Designing a minibinder against the acetylase RimI

This site on RimI, the ribosomal protein S18 acetylase from Eubacteriales, posed a problem of mixed chemistry. A binder had to face an acidic strand and loop, a cluster of helical arginines, and a set of aromatic and aliphatic side chains, all with one surface.

Target sequence: MDKEQMIIRRAMQNDARQIAEIIVEDWKNAYRGIIDDDFLDSMSVEERYQRELQRYQIYKVAAVNEKIMGLTWNEIDDNDDSDCEIIALYVKYEERKSGIGRGLFLDSVEEFKSQGKKRMIIWCLKENYEARKFYEKMGGLEYKYGTHKWGDRDYDMVSYIYNLNEL

The starting design, an 89-residue minibinder, met the site with three strands and a loop.

Starting sequence: GNELVEPSLVRILEARGYAVVRNNFKVRPAPGGKRSARLSFLAYELNGWPDPDYRPVEVESDDPSISDAELAARVLARLEAELAEEDAQ

This is the structural model for those sequences.
């Protein structure tokens, strides 16, 4: 039985269009009823692609051959409360129940642990209940709150903290 | 810490249409008896994409007695220089 295995690797320039497609599709589907519909409907894959051509290096991608299934953006930052962060974790919308998100999360944890990191934080919209369920399932403890001012509105934010030695 | 940079950081970025989500300013010893300072922040365009950009900026000094406040001023000046160079592109 042949298995096309998922690999997680640094993004390359040729991934930039698929990265943009994943991000735009995720926003349009996952944020309905949370983020303003006029903004969501105005999102352009082509505009995002041009942005990602300039910044694809920040991501790791989950790939099956040349098909990108999801991506993460990880950063190290030595704060009072945490020393690393998953800033973004996107899974291709139709692949959300396939274990891609768990795979990306665990790869990020392993990378941070290999770099000697101890405490990871993740932020999401307070009303993004699906993301919150996932972060809690992965062992996150609800931690700090904040706001994300965008346009003329404030959006409530919540964070999850992870003690990496306990995962 | 962050109080040394945050008012100026917010002013610099708001002038360019960005909102600061959070920031972190740390000073630490560096090899050779130097001192280094790192400013990192998440910011997004108020009228652009709602996901943030992450940006670190670092400076070092050979002066072992340089104050945290002077290092904060230098890292903010470095940020302004980088932003000005990007504006020229």
């Amino acid at each position: 039985m042949d298995k096309e295995q998922m690999i997680i690797r640094r993004a390359m320039q040729n991934d930039a269009r698929q990265i943009a497609e994943i991000i735009v599709e995720d926003w349009k589907n996952a944020y309905r009823g949370i983020i303003d519909d006029d903004f969501l409907d105005s999102m352009s894959v082509e505009e995002r692609y041009q942005r990602e051509l300039q910044r694809y290096q920040i991501y790791k991608v989950a790939a099956v051959n040349e098909k990108i299934m999801g991506l993460t953006w990880n950063e190290i930052d030595d704060n009072d409360d945490s020393d690393c962060e998953i800033i973004a974790l996107y899974v291709k919308y139709e692949e959300r129940k396939s274990g891609i998100g768990r795979g990306l999360f665990l790869d990020s944890v392993e990378e941070f642990k290999s770099q000697g990191k101890k405490r990871m934080i993740i932020w999401c919209l307070k009303e993004n209940y699906e993301a919150r369920k996932f972060y809690e399932k992965m062992g996150g403890l609800e931690y700090k709150y904040g706001t994300h001012k965008w346009g003329d509105r404030d959006y409530d934010m919540v964070s999850y903290i992870y003690n990496l030695n306990e995962l | 810490g962050n109080e040394l940079v945050e008012p100026s950081l917010v002013r610099i970025l708001e002038a360019r249409g960005y909102a600061v989500v959070r920031n972190n300013f740390k000073v630490r010893p560096a090899p050779g008896g130097k001192r280094s300072a790192r400013l990192s922040f998440l910011a997004y365009e108020l009228n652009g994409w709602p996901d943030p950009d992450y940006r670190p900026v670092e400076v070092e000094s050979d002066d072992p007695s340089i104050s945290d406040a002077e290092l904060a001023a230098r890292v903010l000046a470095r940020l302004e220089a980088e932003l000005a160079e990007e504006d020229a592109q």

All structures and outcomes here were computed by prediction, and none was measured at the bench. Each variant was made from, and compared with, the working design, meaning the best one up to that point.

1. P50L replaced a binder loop proline nestled among target W27, F39, M43 and W150. The variant was a poorer predicted binder. Leucine kept target W27 and W150 and reached I35 but left F39 and M43, while binder D53 lost its salt bridges. The compact proline ring probably both fitted this hydrophobic patch and shaped the loop.

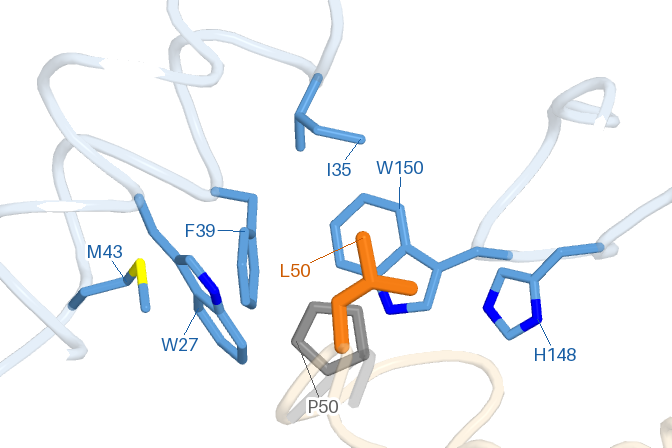
P50L, with the old side chain in gray, the new one in orange, and target W27, I35, F39, M43, H148 and W150 in blue. Throughout, dashed lines are the polar contacts of just the one model drawn; the text goes by what most predictions agree on, which may be fewer bonds.

2. R78K changed a residue in the binder's second helix that had no lasting contact with the target. The calculation was indifferent. Lysine also stayed clear of the target and kept the positive charge, which likely explained the tolerance.

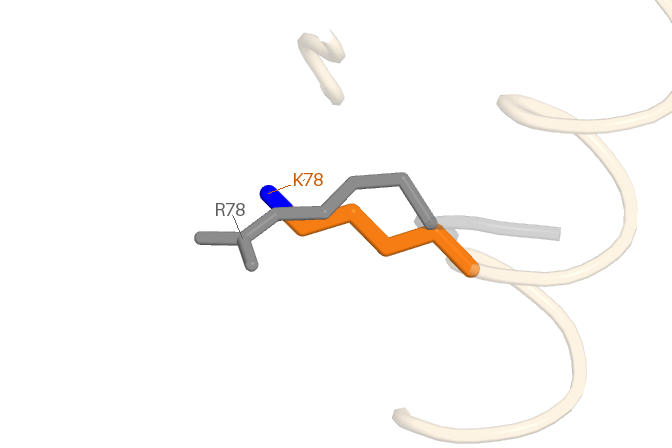
R78K, with no target residue near enough to be drawn.

3. Y44F and Y54R altered two strand tyrosines. Binder Y44 lay against target H148, K149 and W150, hydrogen bonding to the backbone there, and binder Y54 rested on target W73, E75 and I87. The pair was strongly disfavored by the calculation, and the binder could no longer be placed reliably. Losing the hydroxyl at 44, the aromatic ring at 54, or both could have been responsible.

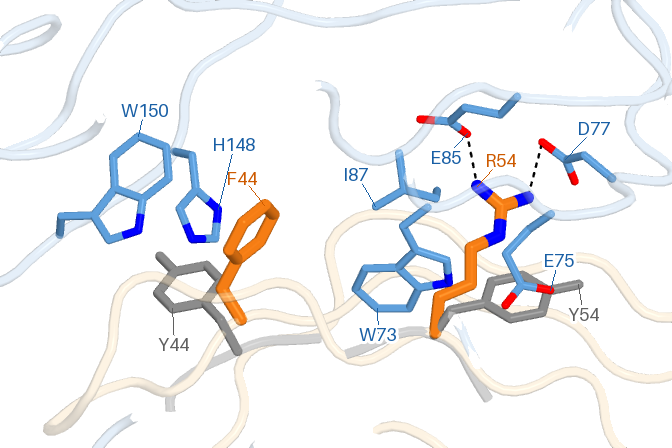
Y44F and Y54R, with target W73, E75, I87, H148 and W150 among the residues shown.

4. P50I returned to the proline held by target W27, F39, M43 and W150. This was a much poorer predicted binder, with no dependable binding geometry. Taken with the leucine result, it suggested that hydrophobicity could not substitute for proline's shape and backbone restraint.

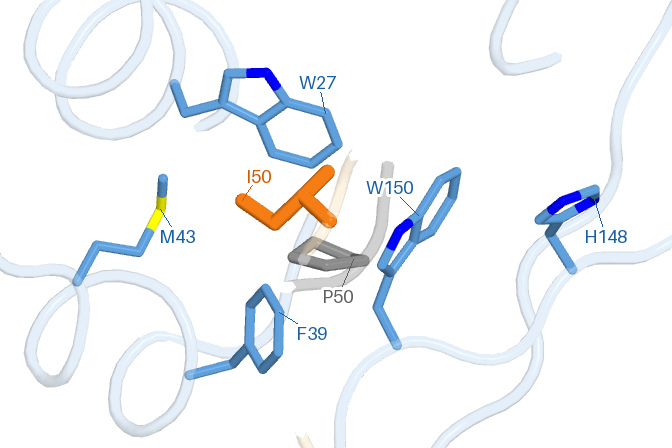
P50I beside target W27, F39, M43, H148 and W150.

5. R28K shortened a first-strand side chain that only grazed target D78. Predicted binding was essentially unchanged, and the starting sequence remained the working design. Lysine made no persistent contact, so the position appeared peripheral.

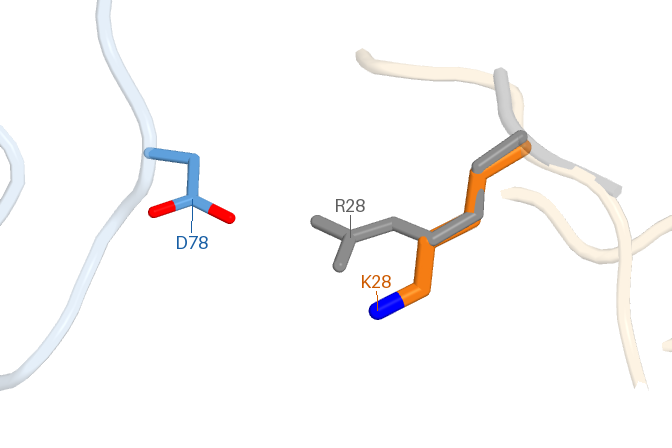
R28K near target D78.

6. Y54W enlarged the third-strand aromatic lying against target W73, E75 and I87. The mutation was favored by the calculation and entered the working design. Tryptophan retained those neighbors and also reached target D77, probably because the broader indole covered more of the surface.

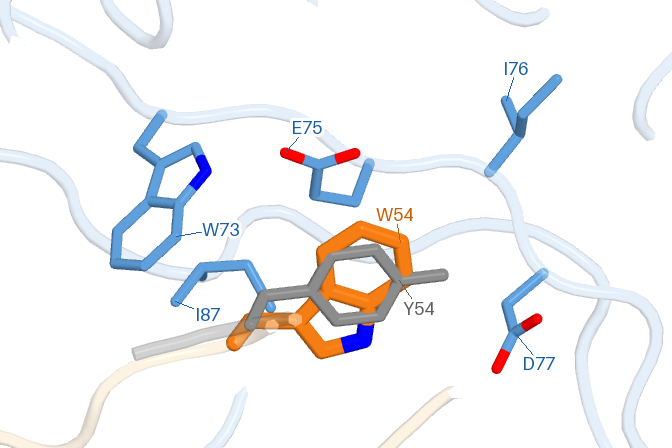
Y54W with target W73, E75, I76, D77 and I87.

7. R22E reversed the charge of a first-strand arginine that formed a salt bridge with target E85. The calculation disfavored it heavily, and no trustworthy complex emerged. A carboxylate facing target E85 would plausibly have turned attraction into repulsion.

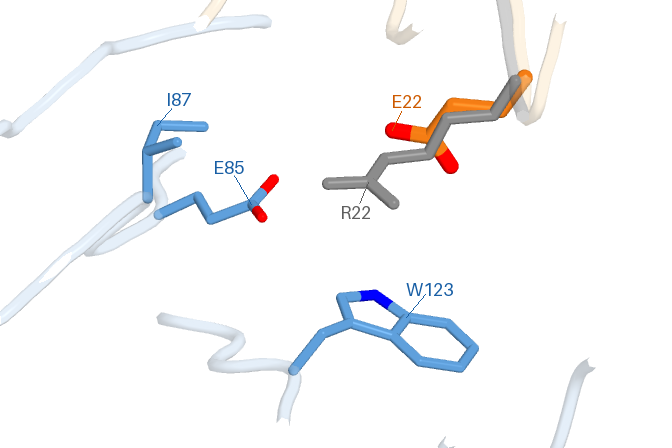
R22E, superimposed on the earlier design's pose, with target E85, I87 and W123.

8. N47Y and P56A changed a loop asparagine that brushed target G151 and a third-strand proline with no stable target contact. The variant was a better predicted binder, and both mutations were carried forward. Tyrosine settled against target G151, while alanine stayed out of contact. The gain could have come from the loop or from an indirect effect on the strand, since neither mutation was tested alone.

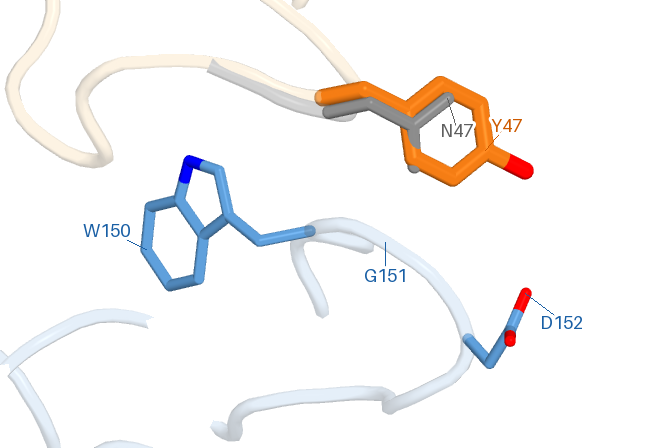
N47Y alongside target W150, G151 and D152.

9. K26N and R38F removed positive charges from the first and second strands. Binder K26 had paired with target D80, and binder R38 with target D77 and the backbone of I76. The combination was disfavored by the calculation. Asparagine hydrogen bonded to the target D78 backbone, phenylalanine leaned on target D77 and D78, and binder N24 lost its hydrogen bond to target D77. The acidic loop was probably left short of polar partners.

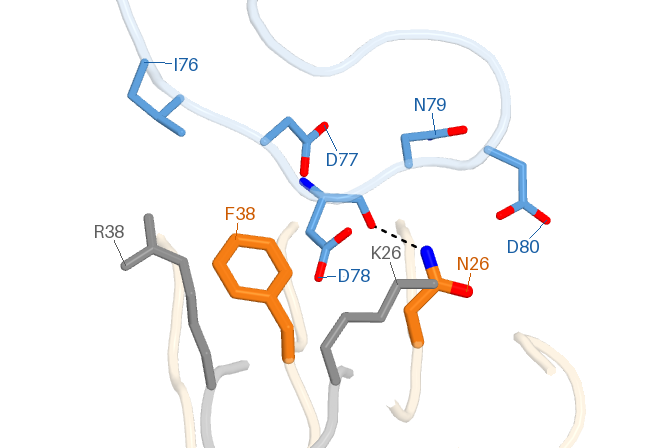
K26N and R38F facing target I76, D77, D78, N79 and D80.

10. R38Y and L46T replaced that same arginine and a loop leucine that touched target K149 and shared a backbone hydrogen bond with target G151. The variant was neither favored nor disfavored, and was not kept. Tyrosine hydrogen bonded to target D77, and threonine preserved the backbone bond while losing the K149 contact. A neutral hydrogen-bond donor at binder position 38 may therefore have been enough.

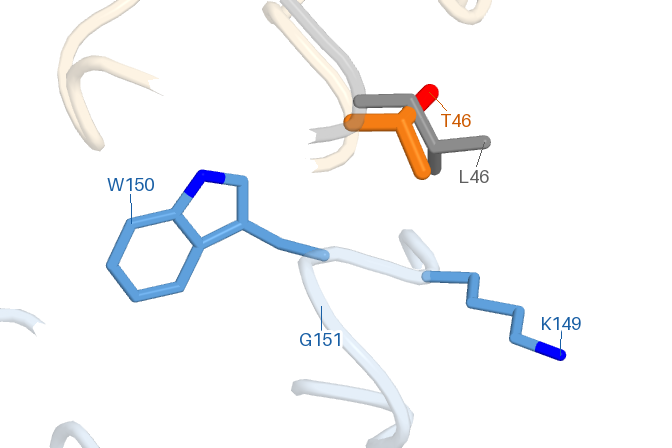
L46T with target K149, W150 and G151.

11. P52V and W54K exchanged a loop proline touching target I87 and the tryptophan covering target W73, E75, D77 and I87. The result was a far poorer predicted binder. Lysine formed a salt bridge with target D77 and bonded to the I76 backbone, which binder R38 released. Valine met target W73, and its backbone bonded to target R55. Neither new residue reached target I87, and the added polar contacts apparently could not offset losing the indole, the proline, or both.

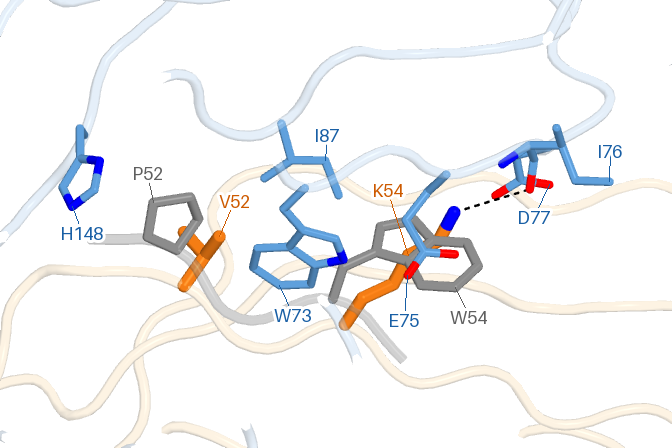
P52V and W54K with target W73, E75, I76, D77, I87 and H148.

12. Y47R replaced the loop tyrosine resting on target G151. Predicted binding stayed about level, and the working design kept tyrosine. Arginine found no regular partner, suggesting that the G151 contact was dispensable and might not explain the gain in variant 8.

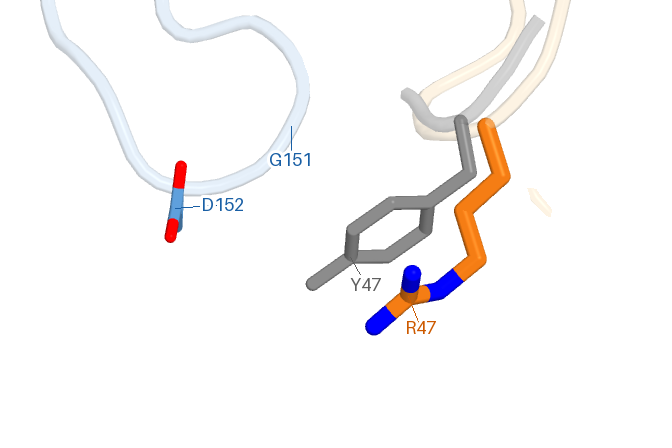
Y47R near target G151 and D152.

13. S8A, in the first helix, and V21Y, in the first strand, changed residues that made no sustained target contact. The calculation favored the pair, and both joined the working design. Alanine remained off the interface, but tyrosine reached target T147, H148 and M157. Among other shifts, binder W49 traded target V24 for W27 and gained a backbone hydrogen bond to target W150. The tyrosine's new packing seemed the likelier cause, though it was not isolated.

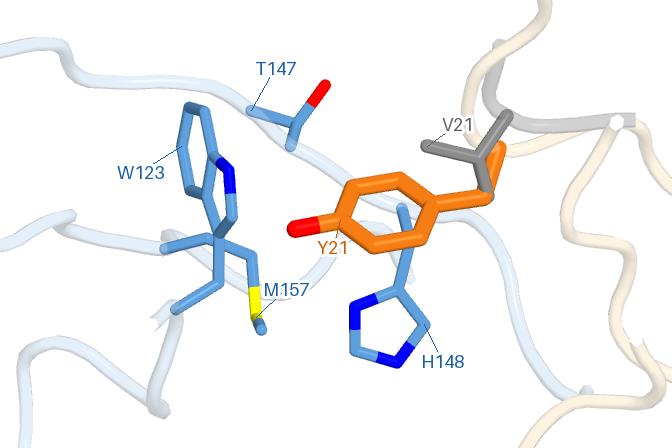
V21Y with target W123, T147, H148 and M157.

14. R22M and Y44Q replaced the arginine that paired with target E85 and lay against W123, and the tyrosine adjoining target H148 and W150. The variant was strongly disfavored by the calculation, leaving the binder's placement uncertain. Methionine lacked the charge and glutamine the aromatic face, and either loss could have mattered.

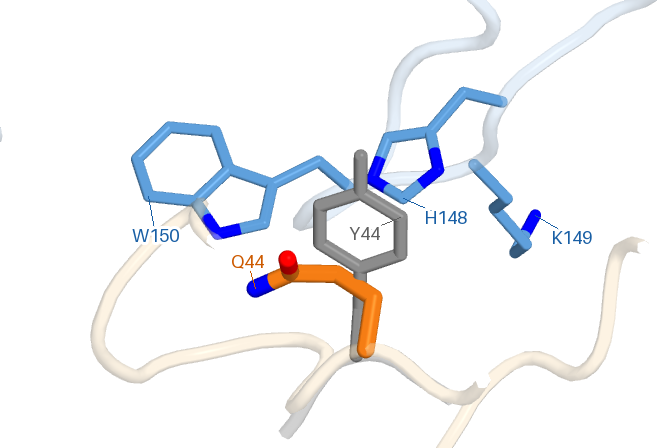
Y44Q beside target H148, K149 and W150.

15. A19S and E45P altered first- and second-strand residues in marginal contact with target K149 and W150, respectively. This was a much poorer predicted binder. Those contacts stayed marginal and did not explain the drop. Elsewhere, binder Y21 lost target T147, binder L46 lost target W150, and binder Y47 lost a hydrogen bond to target D152. Proline, lacking an amide hydrogen, may have distorted the strand and the following loop, although serine could not be excluded as a cause.

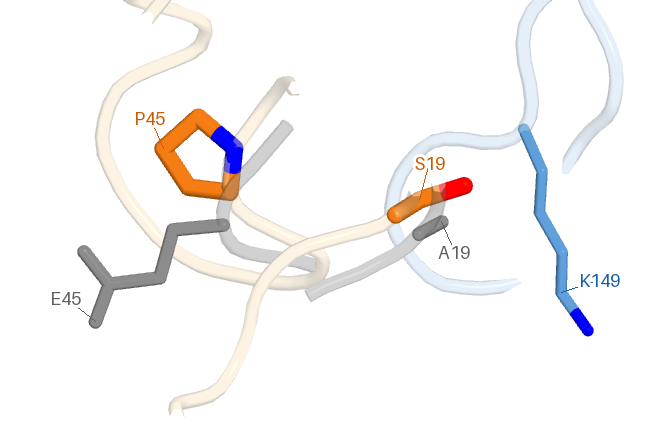
A19S and E45P with target K149.

16. D51A removed a loop carboxylate that sat against target W27 and formed salt bridges with target R48 and R55. The calculation disfavored it sharply. Alanine touched only target R51. Binder E45 picked up a salt bridge to that arginine, and the binder's loop backbone bonded to target R48 and R55, but these were apparently poor substitutes for a well-placed negative charge.

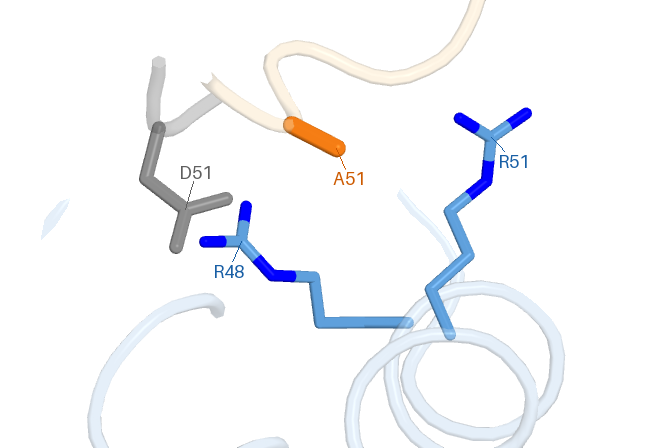
D51A, with the old binder superimposed on the new pose, beside target R48 and R51.

The best design overall was variant 13, which carried S8A, V21Y, N47Y, Y54W and P56A. It was a far better predicted binder than the start, with a confidently modelled interface.

Final sequence: GNELVEPALVRILEARGYAVYRNNFKVRPAPGGKRSARLSFLAYELYGWPDPDWRAVEVESDDPSISDAELAARVLARLEAELAEEDAQ

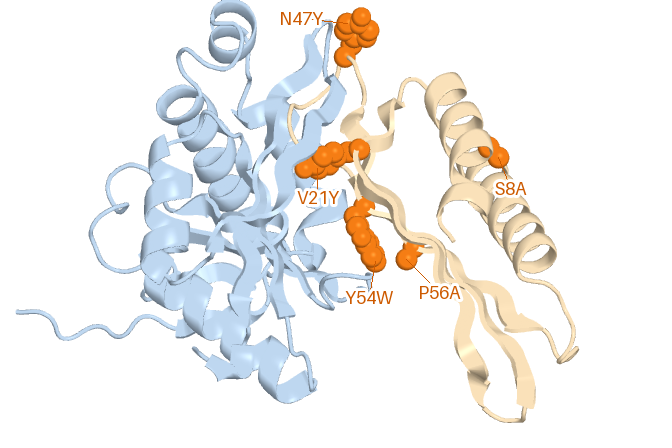
The final complex, with the target in pale blue, the binder in pale orange, and side chains that differ from the start as orange spheres.

The predictions favored a binder that matched charge locally: R22 against target E85, D51 against target R48 and R55, and cationic or hydrogen-bonding side chains at 26 and 38 along the acidic loop. For packing, they favored proline at 50 by target W27 and W150, and tryptophan at 54 over target W73 and E75. Tyrosines at 21 and 44, near target H148, were supported only by paired mutations, while binder positions 28, 47 and 78 tolerated the substitutions tried. The changes to avoid were reversing the charge at 22, removing it at 51, putting branched aliphatic residues at 50 and, less certainly, placing a cation at 54 or proline at 45.